Nanobody design against a Ruminiclostridium carrier domain-containing protein

A phenylalanine on a helix is the landmark of this target site. Leucines and isoleucines lie around it, forming a nonpolar patch bordered by an arginine and several glutamates. The target is a carrier domain-containing protein from Ruminiclostridium, possibly just one domain of it, and the binder is a nanobody. Every structure and binding effect described here is calculated, and none is measured.

Target sequence: MNEEIFQRLQKIFFTRFNIDFKSKSTMDYEKHLLGEDWGLKPRDLLVLFIDIESQFGISISEKEIERGNFSSINNLVRIISTETACKIGCGMR

Starting nanobody sequence: QVQLQESGGGLVQPGGSLRLSCAASGTFTLSPAMGWYRQAPGKERELVASILGSSITDYAESVEGRFTISRDNVKNTLYLQMNSLKPEDTAMYYCRDMKTDSWGQGTQVTVSS

Modelled complex:
């Protein structure tokens, strides 16, 4: 697990949504953010998208969104990890 | 910055429909995070609808069920389909690219008998 990415997501969720990850279990990290366990609305995902791109300095592919992958904590960690690695490796080919 | 241009506004009777369009100039691609805002005379600009990608949509309560936001990535265009229009929908409507914080100049929608 990318611990730094996870900790930064915790801060975003607390700051933007007043959601504390301490109240969550590892099973919740697989659940859809729009579901009852997280209670976010579609506008919250838009805010989250903008904050993630800004704070991590990445561009999240529209394909990730179209495939439904902008959807859970675990998926967000994967997307951020992939985009950060691609930014370093893909640009250096 | 991205330059956005709205079109499709006009005068329409209550109960009517309009479709607004928003296009980016030249080689710029609209970001995944787009929104429609409106501003009525004497009021603050308010978010009417937003879209992330092509399927994650949100609407102000006042327009839900009547308005539909969509995008066409081939044409690089954002749309707002407005049905069952009411006089309170009268406003200048603005397109915003929420990633780049780019705004269009607006298109006027007037709903009057």
């Amino acid at each position: 697990m990318n611990e730094e990415i996870f900790q930064r997501l915790q801060k975003i969720f607390f700051t933007r949504f007043n959601i504390d990850f301490k109240s969550k279990s590892t099973m919740d990290y697989e659940k859809h953010l729009l579901g009852e366990d997280w209670g976010l609305k579609p506008r919250d995902l838009l805010v989250l998208f903008i904050d993630i791109e800004s704070q991590f300095g990445i561009s999240i592919s529209e394909k990730e969104i179209e495939r439904g992958n902008f959807s859970s904590i675990n998926n967000l960690v994967r997307i951020i990890s992939t985009e950060t690695a691609c930014k370093i490796g893909c640009g250096m080919r | 910055q991205v330059q956005l241009q709205e079109s499709g506004g006009g005068l329409v009777q209550p109960g009517g429909s309009l479709r607004l369009s928003c296009a980016a100039s030249g080689t710029f691609t609209l970001s995944p995070a787009m929104g429609w805002y409106r501003q009525a005379p004497g009021k603050e600009r308010e978010l009417v609808a937003s879209i992330l990608g092509s399927s994650i949509t949100d609407y102000a309560e006042s327009v839900e069920g009547r308005f539909t936001i969509s995008r066409d990535n081939v044409k690089n265009t954002l749309y707002l389909q407005m049905n069952s229009l009411k006089p309170e929908d009268t406003a200048m409507y603005y397109c915003r690219d929420m990633k780049t914080d780019s705004w269009g100049q607006g298109t006027q929608v007037t709903v009057s008998s």

Numbering is sequential along each chain and follows no antibody scheme. The landmark is target F49. In the starting model, the binder meets it with P32 and A33 of CDR1 and L52 of CDR2, while CDR3 reaches target L46 and E53. Each trial makes one substitution in the best design so far and is compared with that design.

Trial 1. The substitution is K to H at position 99, in CDR3, where the lysine lies against target E53 and forms a salt bridge with it. Predicted affinity decreases, so the lysine stays. The histidine still touches E53 but offers only a hydrogen bond, and nearby nonpolar contacts shuffle, with binder M98 moving from target L46 to I50. Histidine is shorter than lysine and mostly uncharged at neutral pH, which probably makes it a poorer partner for a glutamate.

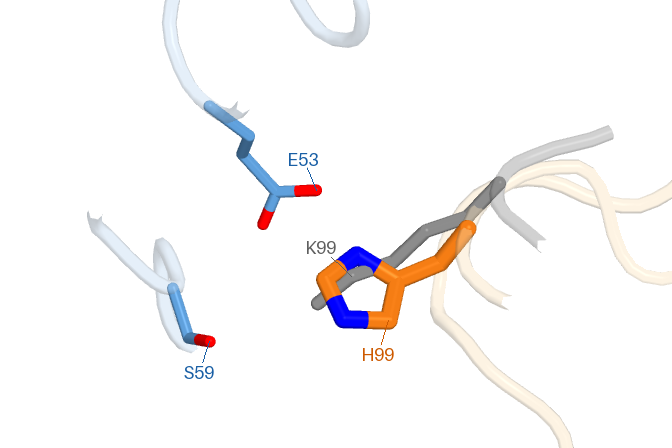
K to H at position 99 is shown with target E53 and S59, with the old side chain in gray, the new one in orange and target residues in blue. Each close-up shows one of several predicted models, with close polar atoms joined by dashes; the text follows the consensus of the predictions, so the two can differ.

Trial 2. In CDR1, the proline that rests against target F49, E62 and I65 is replaced: P to F at position 32. The variant ranks lower and is dropped. The phenylalanine keeps F49 and E62 but loses I65. A large, rigid ring may fit this spot less closely, so more nonpolar surface need not mean more useful contact.

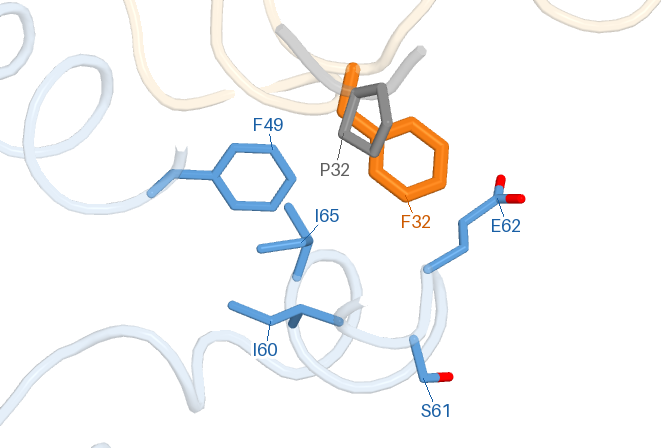
P to F at position 32 is shown among target F49, E62 and I65.

Trial 3. Next is I to W at position 56, a CDR2 residue in contact with target P42 and L45. This design is inferior by the score, and the isoleucine remains. The tryptophan holds on to L45 but leaves P42, reaching G68 and F70 on the target instead. The likely lesson is that a compact aliphatic side chain suits the surface by P42 and L45, and the new contacts do not make up for leaving it.

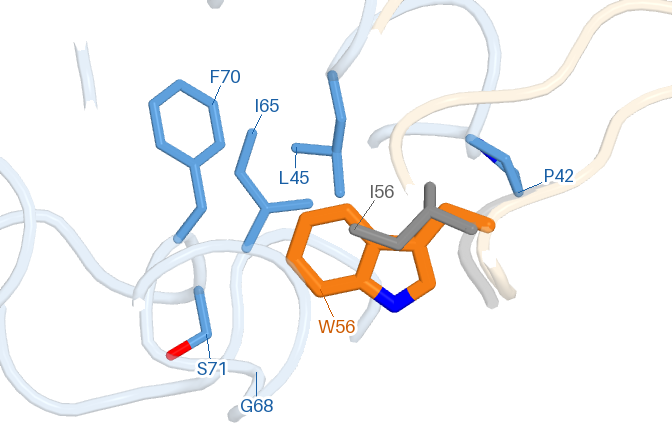
I to W at position 56 is shown with target P42, L45, G68 and F70.

Trial 4. Binder L52 sits in the middle of the nonpolar patch, touching target L45, F49, I65 and F70, and the substitution is L to Y at position 52. The result is expected to be a much weaker binder and is discarded. The model no longer places the nanobody reliably, so there are no new contacts to interpret. A space shaped around leucine probably cannot accept a longer, flat side chain tipped with a hydroxyl.

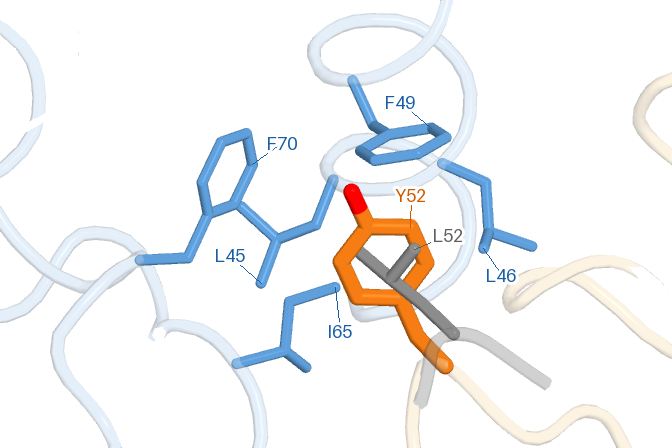
L to Y at position 52 is surrounded by target L45, L46, F49, I65 and F70.

Trial 5. The neighbouring CDR2 glycine only grazes target E62 and I65, and this trial makes G to D at position 53. Predicted affinity is far lower, so the glycine is retained. No dependable binding arrangement emerges. Aspartate would bring a negative charge near target E62 and E66, and it would add bulk where there was no side chain. It may also restrict the turn of the loop, and one variant cannot separate these effects.

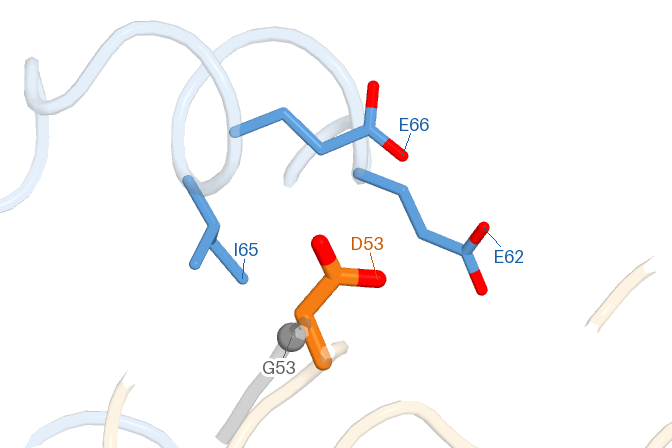
G to D at position 53 is shown beside target E62, I65 and E66.

Trial 6. The lysine that pairs with target E53 is varied again, with K to N at position 99. The design ranks far lower and is set aside. Its placement on the target is uncertain. Asparagine is short and neutral, so together with the histidine result this suggests that the position needs both reach and positive charge.

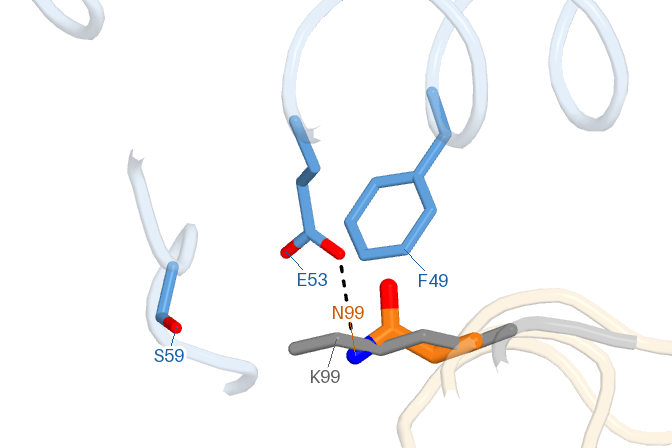
K to N at position 99 is shown with target F49, E53 and S59.

Trial 7. Here the substitution is S to R at position 50, a CDR2 serine that just brushes target L46. Predicted affinity decreases, and the serine stays. The arginine lies against L46 but brings its positive charge close to target R43. Binder A33 and M98 both lose L46, although binder L52 gains it. Repulsion and crowding are both plausible costs.

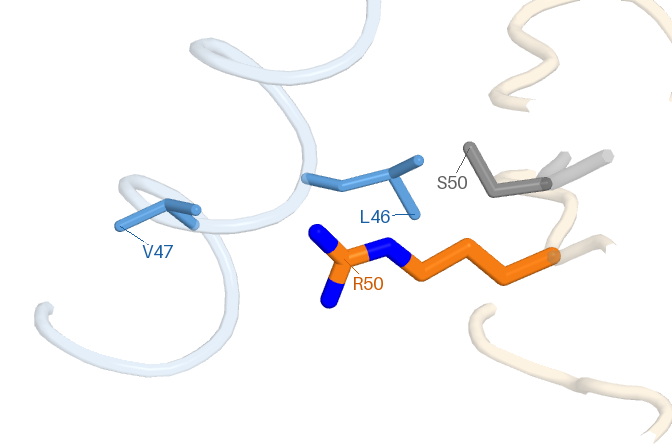
S to R at position 50 is shown near target L46 and V47.

Trial 8. In CDR2, binder D58 touches target P42 and R43 and forms a salt bridge with the latter; the trial makes D to I at position 58. By the score the variant is inferior, and it is not kept. The isoleucine touches P42, R43 and L46, with no salt bridge. Elsewhere, binder L52 gains target L46, but A33 loses it and binder I56 loses target L45. A branched nonpolar group at this charged edge may unsettle the packing of its neighbours.

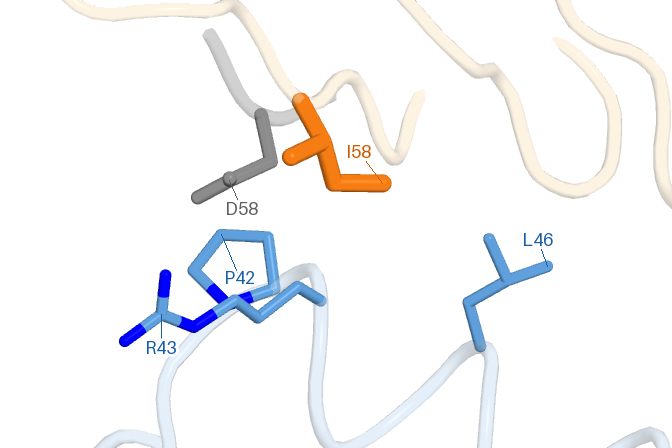
D to I at position 58 is shown against target P42, R43 and L46.

Trial 9. The substitution is P to D at position 32, replacing the proline next to target F49, E62 and I65. This is expected to be a far weaker binder, so the proline remains. The modelled complex is too uncertain to read. A carboxylate here would probably face both a nonpolar surface, which cannot replace the water it gives up, and the like charge of target E62.

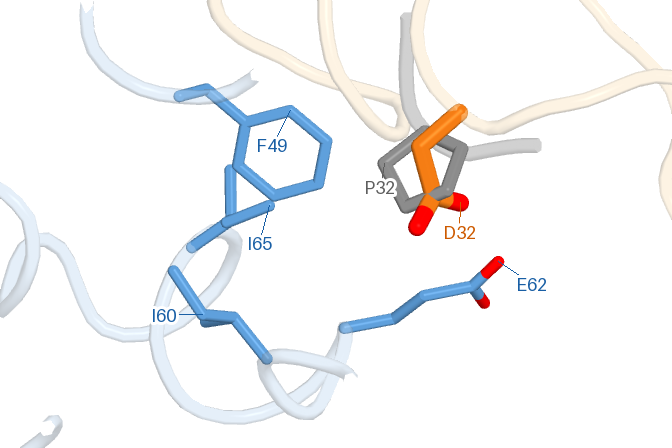
P to D at position 32 is shown with target F49, I60, E62 and I65.

Trial 10. The aspartate that touches target P42 and pairs with R43 now undergoes D to S at position 58. Predicted affinity is essentially unchanged, and the best design so far keeps its aspartate. The serine touches only R43 and makes no salt bridge. That bridge therefore seems to contribute little overall, and the penalty for isoleucine more likely came from its shape or nonpolar character than from the missing charge.

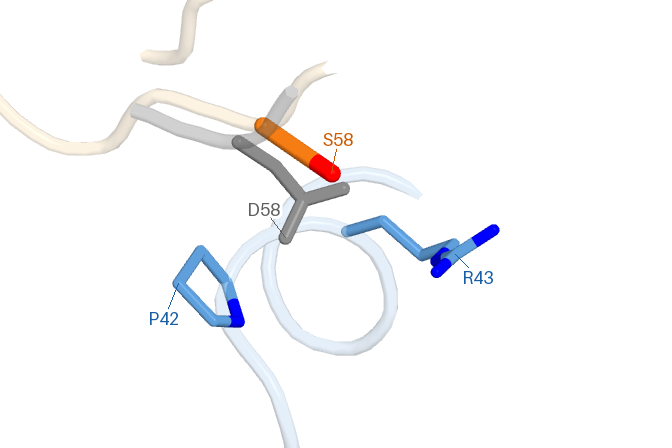
D to S at position 58 is shown beside target P42 and R43.

Trial 11. This trial makes T to W at position 57, a CDR2 threonine with only marginal contact to target P42. The design ranks lower and is dropped. The tryptophan is just as marginal to P42, so the contacts do not explain the loss.

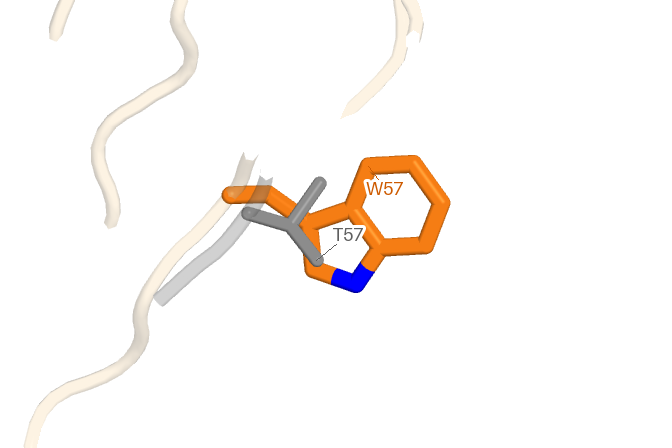
T to W at position 57 is shown with no target residue near enough to be drawn.

Trial 12. The isoleucine against target P42 and L45 is replaced, with I to R at position 56. Predicted affinity decreases sharply, and the isoleucine stays. The model finds no trustworthy placement for this variant. A long, charged side chain is probably ill suited to this nonpolar surface, and both replacements point to a preference for a compact hydrophobic residue.

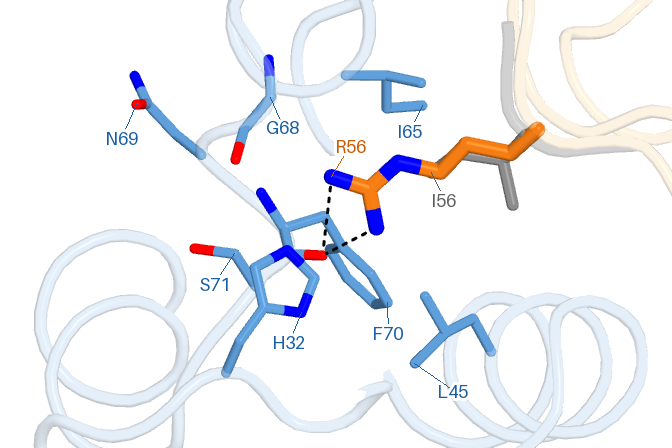
R replaces I at position 56, with target L45, I65, G68 and F70 among the residues drawn.

Trial 13. The threonine that skims target P42 is changed again, with T to I at position 57. The variant is superior by the score and becomes the best design so far. The isoleucine also only skims P42, so the contacts offer no explanation. Like threonine, and unlike tryptophan, it branches at the beta carbon. It may support the local strand while adding modest nonpolar surface, but that is conjecture.

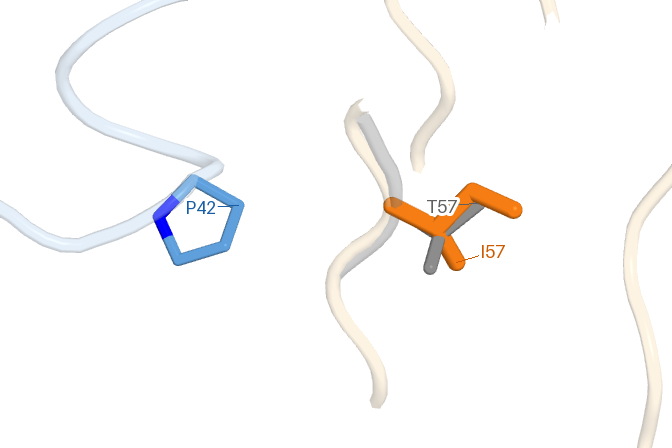
T to I at position 57 is shown near target P42.

Trial 14. On the design carrying I57, the substitution is P to L at position 32, where the proline now touches target F49 and I65. Predicted affinity increases, and the leucine is carried forward. It lies against F49 and E62. In CDR2, the backbone of binder S54 and its neighbour S55 gain hydrogen bonds to target E66, while binder A33 loses target F49 and binder L52 loses target L45. Phenylalanine touched the same residues as leucine and ranked lower, so those contacts alone cannot account for the gain. A flexible, medium-sized aliphatic residue may let the loops settle in a way that a ring or a charge does not.

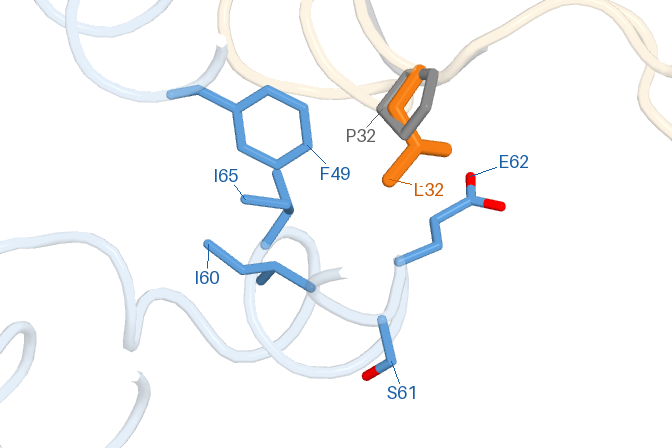
P to L at position 32 is shown among target F49, E62 and I65.

Trial 15. With I57 and L32 in place, the trial makes M to E at position 98, a CDR3 methionine resting on target L46. The design is expected to be a stronger binder and becomes the best design so far. The glutamate keeps L46 and forms a salt bridge with target R43, while binder D58 loses its own. R43 also gains a hydrogen bond from binder Y37 and contact with binder L47, both in the framework, though it comes near the like charge of binder R96. Glutamate probably suits this boundary because its carbon stem can cover the leucine while its tip holds the arginine.

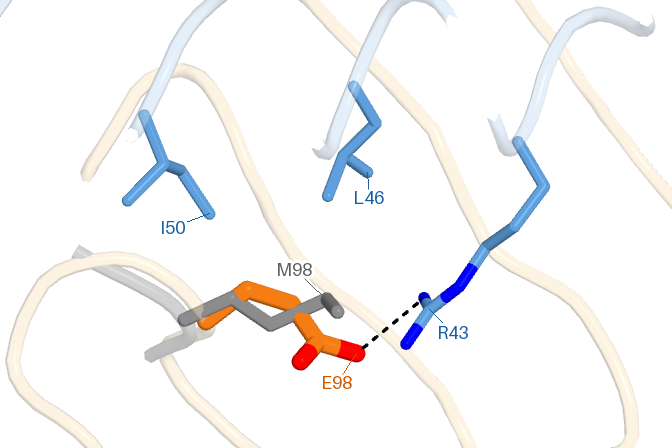
M to E at position 98 is shown with target R43, L46 and I50.

Trial 16. Binder L52 now touches target L46, F49, I65 and F70, and the substitution is L to M at position 52. Predicted affinity is much lower, so the leucine stays. The methionine keeps L46, F49 and F70 but trades I65 for L45, and binder S54 loses a hydrogen bond to target E62. These changes look modest for so large a drop. Taken with the tyrosine result, they suggest that leucine's branched shape matters, beyond being nonpolar.

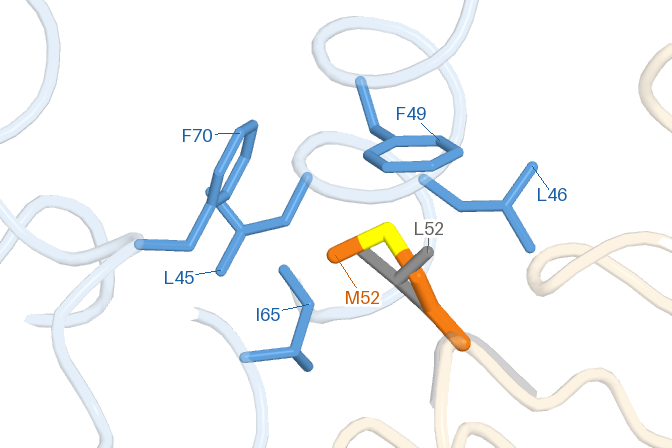
L to M at position 52 is shown within target L45, L46, F49, I65 and F70.

Trial 17. The glutamate that touches target L46 and pairs with R43 is replaced, with E to L at position 98. The variant ranks lower, and the glutamate is retained. The leucine makes only faint contact with target L46 and I50, and binder A33 loses L46. Binder D58 regains its salt bridge with R43 but loses a hydrogen bond to that residue's backbone, and the bond from binder Y37 also disappears. Since methionine and leucine both trail glutamate, negative charge is the likely advantage here.

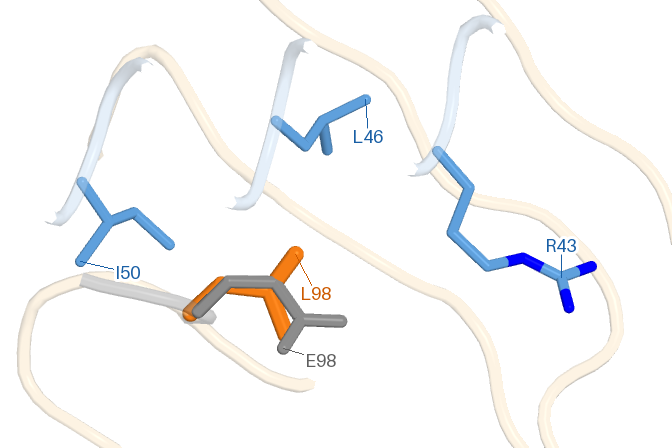
E to L at position 98 is shown with target R43, L46 and I50.

Trial 18. The substitution is T to R at position 29, a CDR1 threonine with no consistent contact to the target. The design ranks about level with the best design so far, and the threonine stays. The arginine finds no lasting partner either, as might be expected for a position outside the interface.

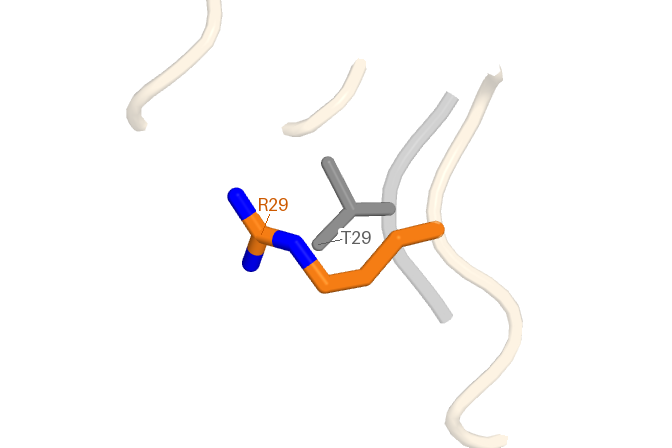
T to R at position 29 is shown with no target residue close enough to appear.

The overall best design is the one from trial 15. It carries T to I at position 57, P to L at position 32 and M to E at position 98. Its predicted affinity is far higher than that of the start, and its interface is modelled with confidence.

Final nanobody sequence: QVQLQESGGGLVQPGGSLRLSCAASGTFTLSLAMGWYRQAPGKERELVASILGSSIIDYAESVEGRFTISRDNVKNTLYLQMNSLKPEDTAMYYCRDEKTDSWGQGTQVTVSS

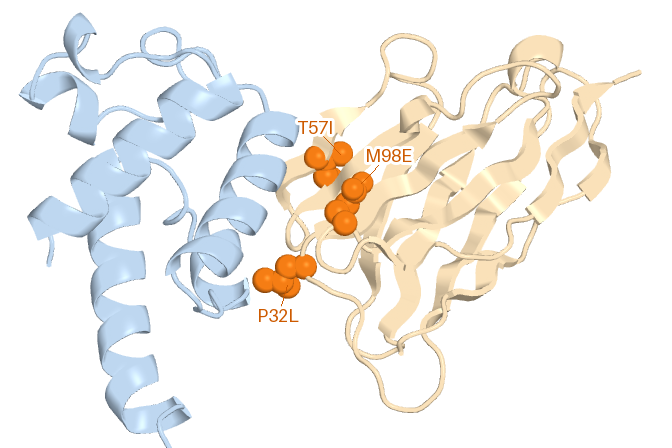
The whole final complex is shown with the target in pale blue, the binder in pale orange and the side chains that differ from the start as orange spheres.

The predictions favor compact aliphatic side chains over the target's nonpolar patch. Binder L52 is central, meeting target L46, F49, I65 and F70, and even methionine is a poor replacement. Binder L32 covers F49, A33 meets L46 and I50, and I56 meets P42, L45 and I65. Isoleucine is also preferred at binder position 57, for reasons the contacts do not reveal.

Around the patch, the predictions favor long side chains of complementary charge, with binder E98 paired to target R43 and binder K99 to target E53. Binder S54, S55 and N73 supply hydrogen bonds to target E62 and E66, though they are not varied here. Binder position 58 accepts aspartate or serine, and position 29 appears to matter little.

The models argue against aromatic rings at binder positions 32, 52, 56 and 57, aspartate at 32 or 53, arginine at 50 or 56, isoleucine at 58, and giving up the charge at 98 or 99.